Student: The target is a GIY-YIG nuclease family protein from Actinomycetaceae, and the sequence may be one domain of it. The binder is a nanobody. Residues are counted sequentially along each chain, so the nanobody numbers follow no antibody scheme.

Target sequence: MTYSDSTSLGQMNLKYLRFNVSQLKSISALIPERRRGIYILQFFNGEFYVGQAQNVVTRFAQHRHSHTNHHEAWDDIEKLWFMPVPQDLDLTRIENSEIRRFRESGKPLRNRALN

Starting nanobody, the first reference: QVQLQESGGGLVQAGGSLRLSCAASGSISNVISMGWYRQAPGKQRELVAAIVNDDLTNYANSVKGRFTISRDNAANTVYLQMNSLKPEDTAVYYCNVYKYVGRYNSADYWGQGTQVTVSS

Structure prediction before any mutation:
């Protein structure tokens, strides 16, 4: 087994599916069902964003447009991480727990703590 | 691929306690959540309690403060301690595992269920 630099972030590799920038254009084909869950955007500058979605494919497209001057939608995002979550579980509680873990680990977040 | 064995159900008087156990075996790597659902006659199955990511608990409002979910990671076993039981807790209780299967898929696995009956 080849261990990468992501092994120092081993909990994400154990908990989340990882999609590199080359895969993001095909994300709807790669996640055809069970699109509800927690996602993490990893940016090239080492920052992260933690979010929740009823449909991660649709939500990711919204993030692309919110970064937009359209021609640069993909430049900031290095990876998408996705953990599908059963329908009956509270996404907001899980998202808040993940945000707390990132802050306690010292990872820089783009999430607005006071918003 | 995953076998789930529940135990600990039975008949108990209102106000009493029971402890349910669910032992998981088979292909139990890459688990997202483990937990308990219940189904009373004529009603839809509902979440009771779940553990996500080994430590985050999620409870139905109707059981908060009375039920406690816990996990023995070494034994791949999840427990539901049920205190202050009420007749409305009467149901078949099902163990659930939600895990990754294959490259980008996930699925639920269910036990056969254990009956809990709370008499007044």
């Amino acid at each position: 087994m080849t261990y990468s630099d992501s092994t120092s972030l081993g909990q994400m590799n154990l908990k989340y599916l990882r999609f590199n920038v080359s895969q993001l254009k095909s994300i709807s084909a790669l996640i055809p069902e069970r699109r509800r869950g927690i996602y993490i955007l990893q940016f090239f500058n080492g920052e992260f964003y933690v979010g929740q979605a009823q449909n991660v494919v649709t939500r990711f497209a919204q993030h692309r447009h919110s970064h937009t001057n359209h021609h640069e939608a993909w430049d900031d995002i290095e990876k998408l991480w996705f953990m599908p979550v059963p329908q009956d579980l509270d996404l907001t509680r899980i998202e808040n727990s993940e945000i707390r873990r990132f802050r306690e680990s010292g990872k820089p977040l783009r999430n607005r703590a006071l918003n | 691929q995953v076998q789930l064995q529940e135990s600990g159900g039975g008949l108990v008087q209102a106000g009493g306690s029971l402890r349910l156990s669910c032992a998981a075996s088979g292909s139990i790597s890459n688990v997202i959540s483990m937990g308990w659902y219940r189904q009373a006659p004529g009603k839809q199955r509902e979440l009771v309690a779940a553990i996500v990511n080994d430590d985050l608990t999620n409870y139905a409002n109707s059981v908060k403060g009375r039920f406690t979910i816990s996990r023995d990671n070494a034994a791949n076993t999840v427990y539901l301690q049920m205190n202050s039981l009420k007749p409305e807790d009467t149901a078949v209780y099902y163990c659930n595992v939600y895990k990754y299967v294959g490259r980008y898929n996930s699925a639920d696995y269910w036990g056969q269920g254990t009956q809990v009956t709370v008499s007044s």

The structures are computed models, and the verdicts on binding reflect how good each interface is predicted to be, with no experiment behind them.

Student: First mutant: Y to Q at position 104, in CDR3 of the nanobody. Is the predicted binding to the target going down?

Tutor: Yes, it goes down. In the reference, the binder's Y104 lies against F19 and L30 of the target and hydrogen-bonds to the target's Q23. Q104 still reaches F19 and L30, and also touches L17, but the hydrogen bond to Q23 is gone. Glutamine is polar and has no ring, so it is probably a poorer partner for these greasy residues. The reference keeps Y104.

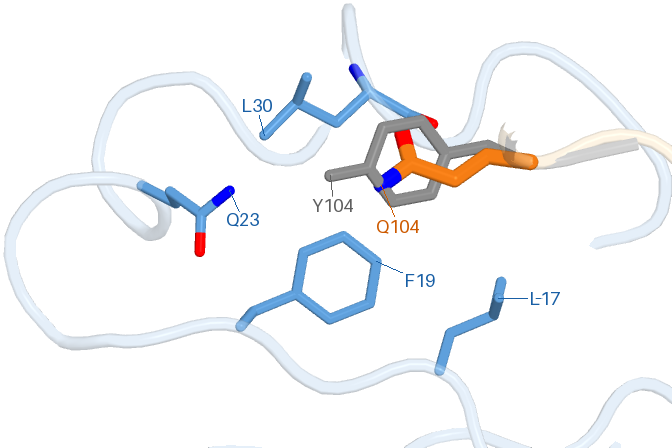
Y to Q at position 104, with the old side chain in gray, the new one in orange and target residues L17, F19, Q23 and L30 in blue. The close-ups each come from a single predicted structure, whose polar contacts are dashed; the description keeps to bonds found in a majority of the models.

Student: Next, S to D at position 106, also in CDR3. True or false: compared with the reference, this mutation changes the predicted binding very little.

Tutor: False; the predicted binding deteriorates, and by a large margin. S106 makes only slight contact with R34 and P84 of the target. One might expect an acid to suit the positive charge of R34, yet the model with D106 finds no placement it can trust. There are therefore no new contacts to read, and the cause stays open. What the result does show is that opposite charges close together do not guarantee a better prediction. S106 stays.

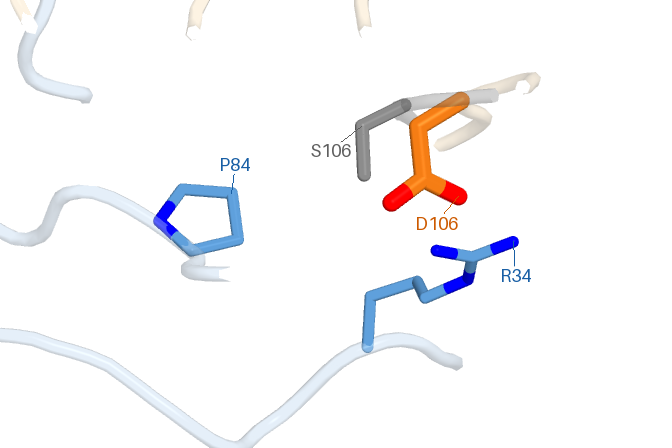
S to D at position 106, beside target residues R34 and P84.

Student: Now Y to I at position 98, again in CDR3. Does this improve or worsen the predicted binding?

Tutor: It worsens it, heavily. Y98 of the binder rests on a run of three target residues, P84, V85 and P86, where a strand passes into a loop. I98 keeps only P86. Elsewhere, the backbone of the binder's V31 gains a hydrogen bond to the target's K15, while V52 loses its contact with I94. Isoleucine is hydrophobic too, so greasiness alone does not seem to be enough here; the likely loss is the broad, flat ring. The reference is unchanged.

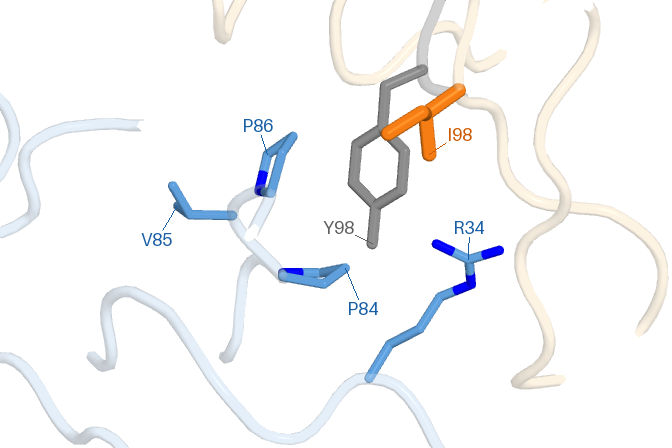
Y to I at position 98, with target residues R34, P84, V85 and P86.

Student: A to N at position 50, in CDR2. After this mutation, is the predicted binding going down?

Tutor: Yes, it goes down. A50 sits against L89, in a loop of the target, and N50 still does. Around it, the binder's N30 and Y100 both pick up the target's Y3, and the V31 backbone bonds to K15. In exchange, L47 loses D88 and Y100 loses its packing against K15. The contact list is thus mixed and does not settle the matter. One plausible reason is that asparagine puts a larger, polar group next to a leucine. A50 stays in the reference.

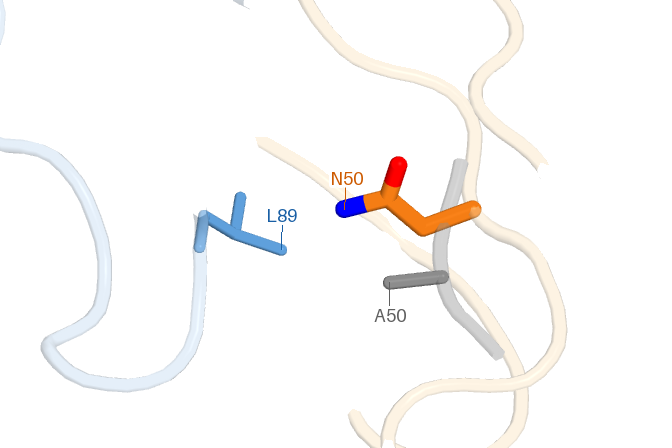
A to N at position 50, facing target residue L89.

Student: I to V at position 32, in CDR1, is a very small change. True or false: it changes the predicted binding very little.

Tutor: False; the predicted binding deteriorates, and badly. I32 of the binder nestles against M83 and P84 on a strand of the target. With V32, the model no longer offers a reliable pose, so no replacement contacts can be named. Valine is just as hydrophobic in character but slightly smaller, so the inference is that this spot needs the full size of isoleucine. The reference keeps I32.

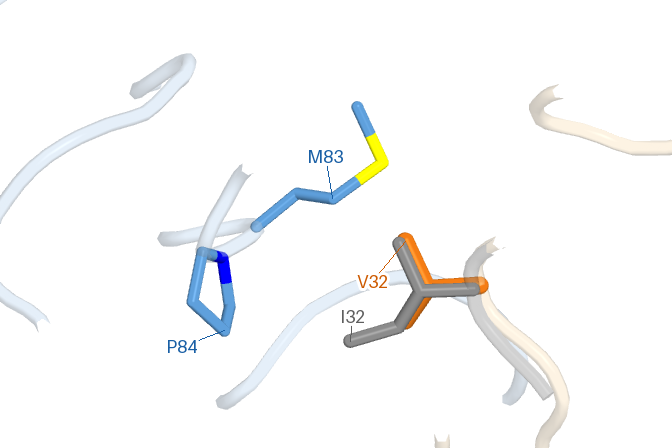
I to V at position 32, next to target residues M83 and P84.

Student: Back to position 98, this time Y to E. Does it improve or worsen the predicted binding?

Tutor: It worsens it, again by a wide margin. Y98 covers P84, V85 and P86 of the target, and with E98 in the binder the model loses any dependable arrangement. Glutamate brings a negative charge and no ring to a largely nonpolar patch, which probably suits it poorly. Like isoleucine at this position, it takes the aromatic surface away. Y98 remains.

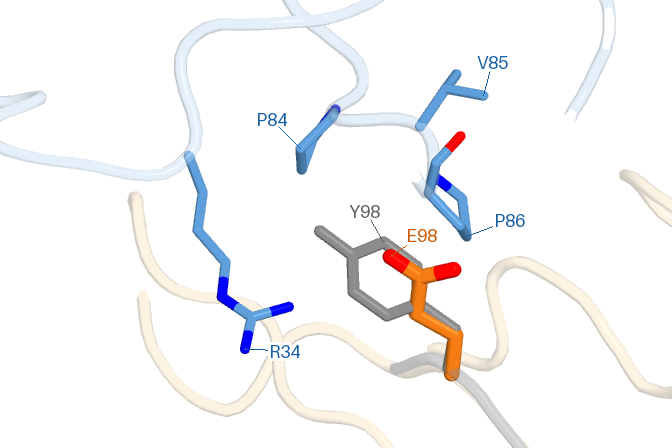
Y to E at position 98, with the mutant laid onto the earlier design's pose near target residues R34, P84, V85 and P86.

Student: V to I at position 52, in CDR2. Is the predicted binding going down after this one?

Tutor: No, it goes up instead. V52 touches L89 and I94 of the target; I52 holds both and adds V85. The binder's Y37, a framework residue, also gains a hydrogen bond to the target's D88. Isoleucine is a little larger than valine and equally nonpolar, so it likely fills the space among these hydrophobic residues better. I52 goes into the reference, and every later mutant carries it.

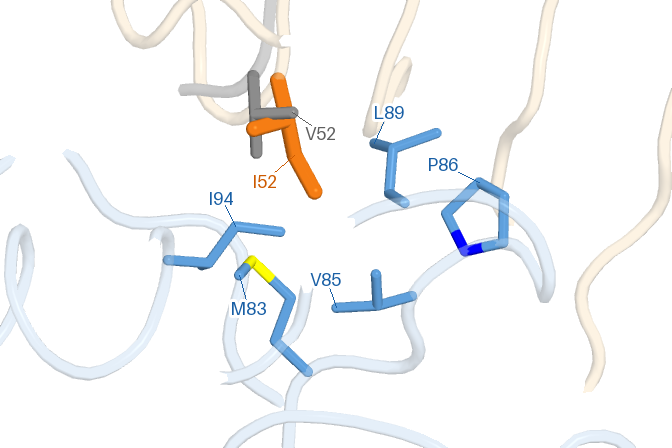
V to I at position 52, among target residues M83, V85, P86, L89 and I94.

Student: With I52 in place, S to T at position 33, in CDR1. True or false: this mutation changes the predicted binding very little.

Tutor: True. S33 only grazes P86 and L89 of the target, while T33 makes firmer contact with both. Threonine carries one more methyl group, which would account for the extra touching, but the prediction gives no credit for it. More contact is not automatically a better interface. The reference keeps S33.

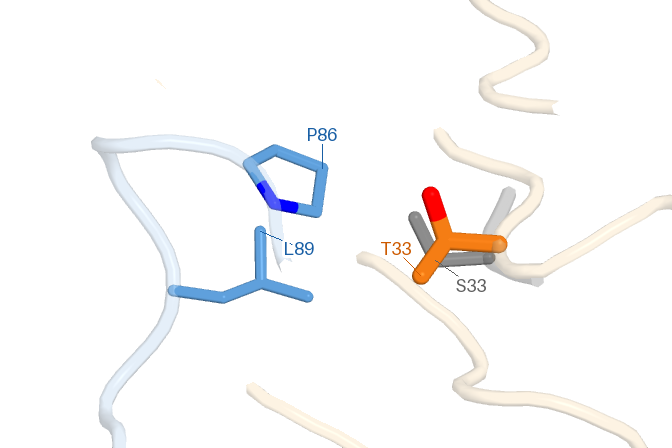
S to T at position 33, near target residues P86 and L89.

Student: Position 104 again, now Y to H. Does it improve or worsen the predicted binding?

Tutor: It worsens it. In the present reference, Y104 lies against the target's F19 and L30. H104 keeps both and even gains a hydrogen bond to the backbone of L30, so the contacts alone would not have foretold the drop. Histidine does have a ring, but a smaller and more polar one than tyrosine's. Together with the glutamine result, this suggests that a large aromatic side chain serves best here. Y104 stays.

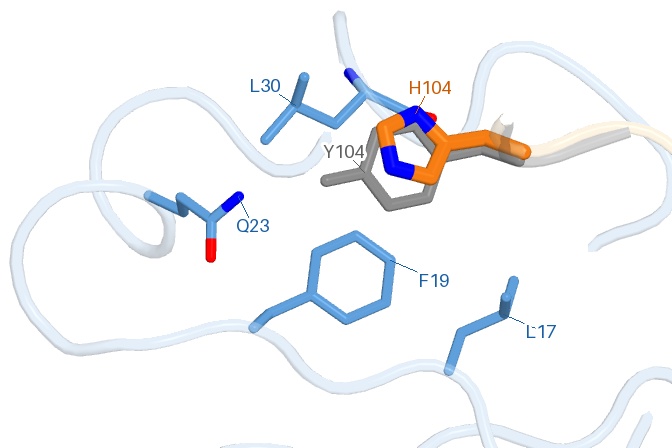
Y to H at position 104, with target residues L17, F19, Q23 and L30.

Student: Y to F at position 98. After this mutation, is the predicted binding going down?

Tutor: No, it goes up. F98 keeps all three contacts of Y98, with P84, V85 and P86 of the target, and adds one with R34. Phenylalanine has the same ring without the hydroxyl, so it is less polar, which probably suits this mostly nonpolar patch. The ring is what the isoleucine and glutamate mutants lacked. F98 joins I52 in the reference.

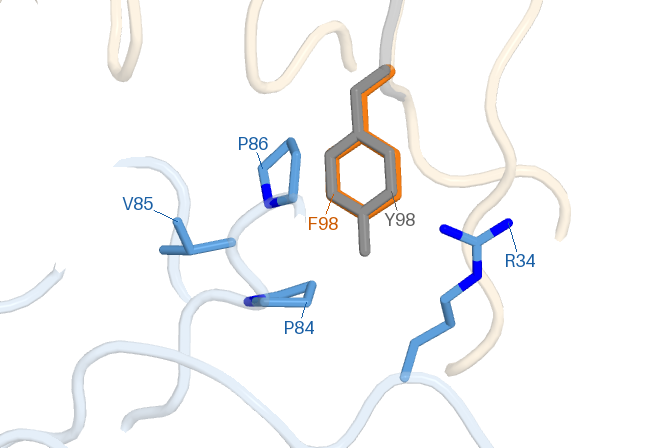
Y to F at position 98, against target residues R34, P84, V85 and P86.

Student: Position 106 once more, S to Y. True or false: compared with the reference, the predicted binding changes very little.

Tutor: False; the predicted binding deteriorates. Y106 rests on R34 and P84 of the target, where S106 has only slight contact. At the same time, the neighboring F98 of the binder loses V85. A plausible reading is that the bulky tyrosine disturbs F98, so its own new contacts do not pay for themselves. S106 stays.

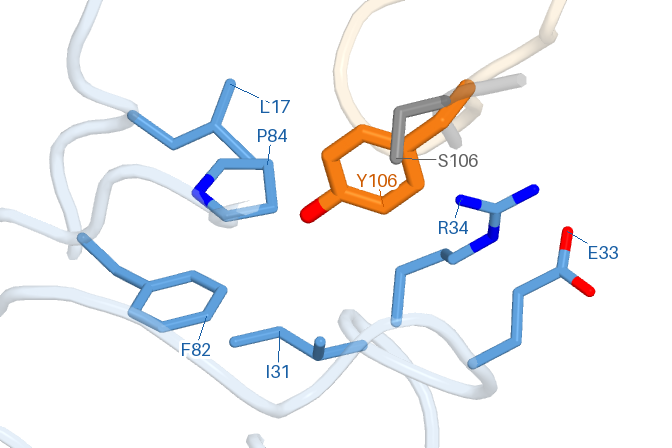
S to Y at position 106, with target residues R34 and P84 and their neighbors L17, I31, E33 and F82.

Student: F to T at position 98. Does this improve or worsen the predicted binding?

Tutor: It worsens it, by a large margin. Of the four target residues under F98, which are R34, P84, V85 and P86, T98 keeps only P86. CDR2 shifts its contacts too: the binder's N53 trades a hydrogen bond with the target's E98 for packing against K15, and L56 swaps I94 for E98. Threonine is small and has no ring, so it likely leaves much of the patch uncovered. F98 stays.

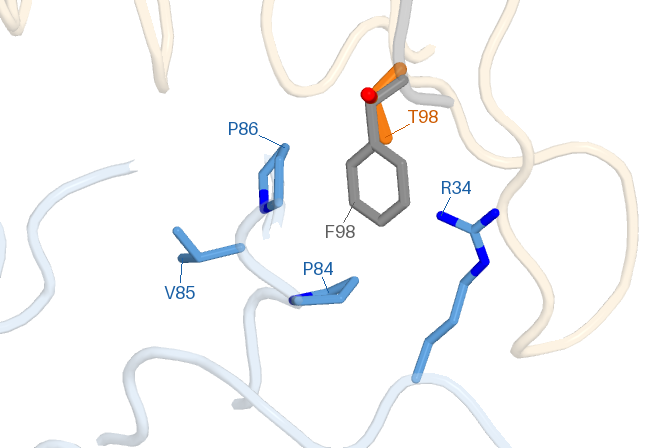
F to T at position 98, with target residues R34, P84, V85 and P86.

Student: S to V at position 106. Is the predicted binding going down?

Tutor: No, it stays level. V106 gains real contact with R34 and P84 of the target, but the binder's F98 lets go of R34. That exchange may be why the sum hardly moves. Valine is uncharged and much smaller than tyrosine, and the position appears to tolerate it without profiting from it. The reference keeps S106.

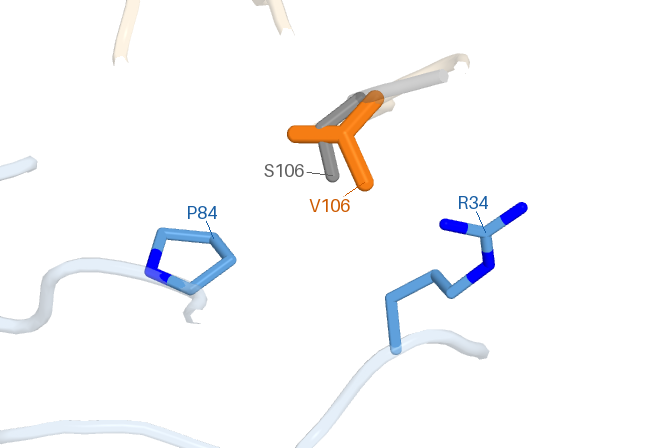
S to V at position 106, beside target residues R34 and P84.

Student: F to I at position 98. True or false: this changes the predicted binding very little.

Tutor: False; the predicted binding deteriorates strongly. F98 spans R34, P84, V85 and P86 of the target, and with I98 the model gives no trustworthy pose. Isoleucine also failed here when tyrosine was the starting residue, before F98 entered the reference. That supports the same inference: a nonpolar side chain without a ring does not replace an aromatic one at this position. F98 remains.

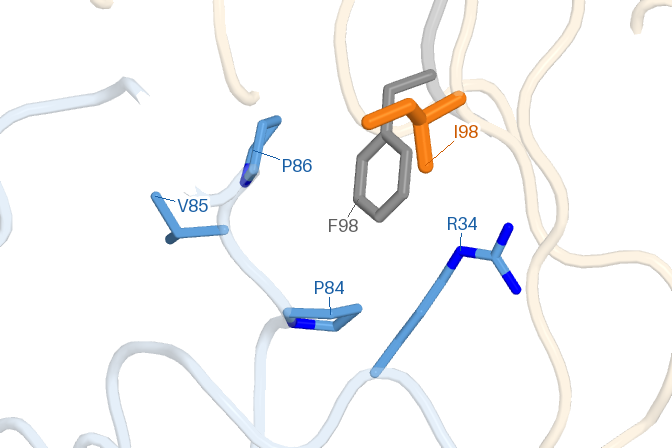
F to I at position 98, near target residues R34, P84, V85 and P86.

Student: N to G at position 53, in CDR2. Does it improve or worsen the predicted binding?

Tutor: It improves it, although the contact list gets shorter. N53 touches M83 of the target and hydrogen-bonds to its E98; G53 merely brushes N13 and L14. Also lost are the V31 backbone bond to K15, the contact of I52 with V85, and a salt bridge between the binder's D54 and the target's K15. The contacts do not explain the gain. Glycine has no side chain and makes a loop more flexible, which may let CDR2 settle differently, but that is only a possibility. G53 enters the reference beside I52 and F98.

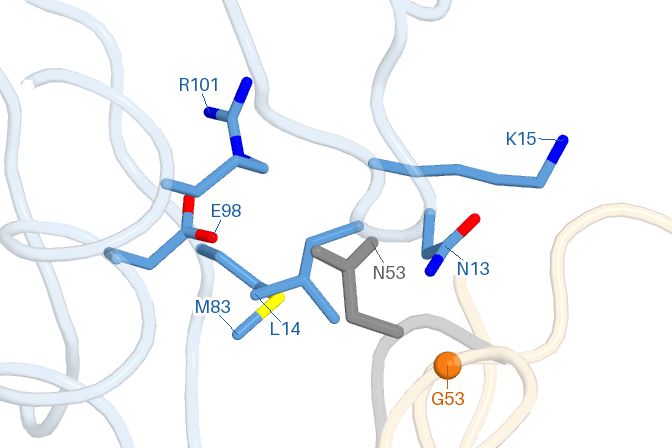
N to G at position 53, with target residues N13, L14, K15, M83, E98 and R101.

Student: D to E at position 108, in CDR3. Is the predicted binding going down?

Tutor: No, it stays level. D108 forms a salt bridge with the target's R34. E108 has the same charge on a longer side chain, yet it no longer forms that bridge and makes only passing contact with R34 and P86. The binder's N58 also loses L89. Since the prediction does not fall, the salt bridge is perhaps worth less than it looks. D108 stays in the reference.

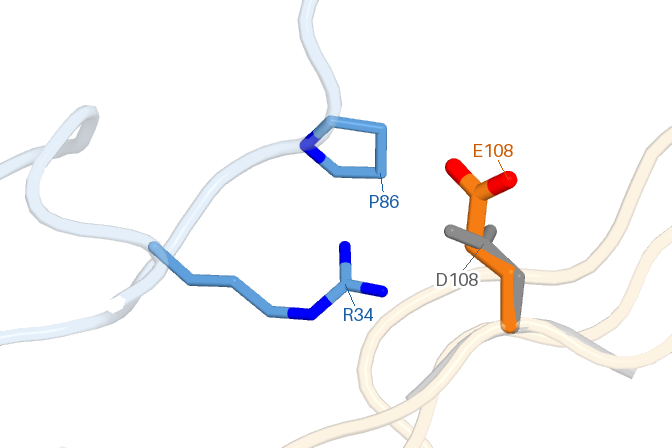
D to E at position 108, facing target residues R34 and P86.

Student: Y to N at position 100, in CDR3. True or false: this mutation changes the predicted binding very little.

Tutor: False; the predicted binding deteriorates. Y100 lies against Y3, K15, L17 and P84 of the target, and its side chain hydrogen-bonds to the backbone of K15. N100 keeps that bond and L17 but drops the other packing. Nearby, the binder's N30 loses Y3, A50 loses L89 and D54 loses N13. Asparagine is smaller and has no ring, so it probably cannot cover the same surface, and the surviving hydrogen bond does not make up for it.

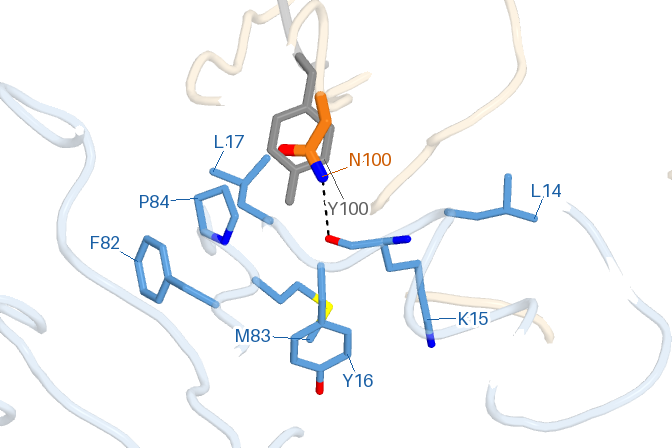
Y to N at position 100, with target residues K15, L17 and P84 among those drawn.

Student: Which design is the best one, then, and how does it compare with the start?

Tutor: It is the reference with three mutations: V to I at position 52, Y to F at position 98 and N to G at position 53. Its predicted binding is far better than that of the starting nanobody, and its modelled interface is a confident one.

Final nanobody: QVQLQESGGGLVQAGGSLRLSCAASGSISNVISMGWYRQAPGKQRELVAAIIGDDLTNYANSVKGRFTISRDNAANTVYLQMNSLKPEDTAVYYCNVFKYVGRYNSADYWGQGTQVTVSS

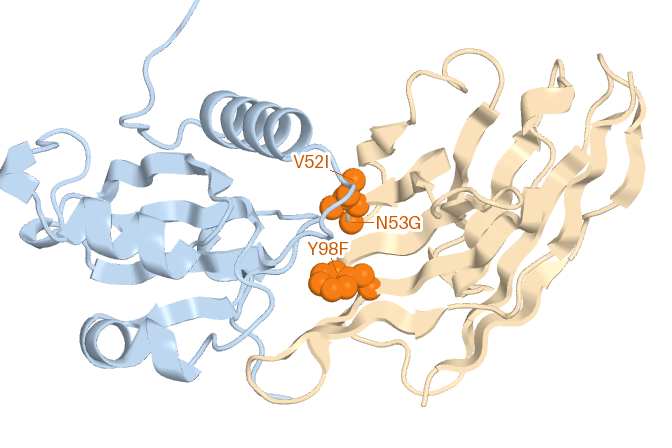
The whole final complex, with the target in pale blue, the binder in pale orange and the side chains that differ from the start as orange spheres.

Student: What does this target want from a binder?

Tutor: The predictions favor a mostly hydrophobic interface with aromatic residues at its center. Position 98 is the clearest case: it wants a flat ring over P84, V85 and P86 of the target, phenylalanine ahead of tyrosine, while isoleucine, threonine and glutamate all fail badly. Position 104 favors tyrosine against F19 and L30, and neither glutamine nor histidine replaces it. Position 100 also favors tyrosine over asparagine, the only alternative tested there.

Among the smaller residues, the predictions favor isoleucine at positions 32 and 52, where valine does less well, and alanine rather than asparagine at position 50, next to L89. Position 106 is best left small and uncharged: serine and valine come out level, tyrosine is worse and aspartate far worse. Position 33 accepts serine or threonine, and position 108 accepts either acid, even when the salt bridge to R34 is lost. Glycine at position 53 is favored, but for reasons the contacts do not show.

So the things to avoid are losing the ring at position 98, trimming I32, and adding charge or bulk at position 106. It is also unwise to judge a mutation by counting its contacts: some mutants here gain contacts or a hydrogen bond without any predicted benefit, and G53 loses several and still comes out ahead.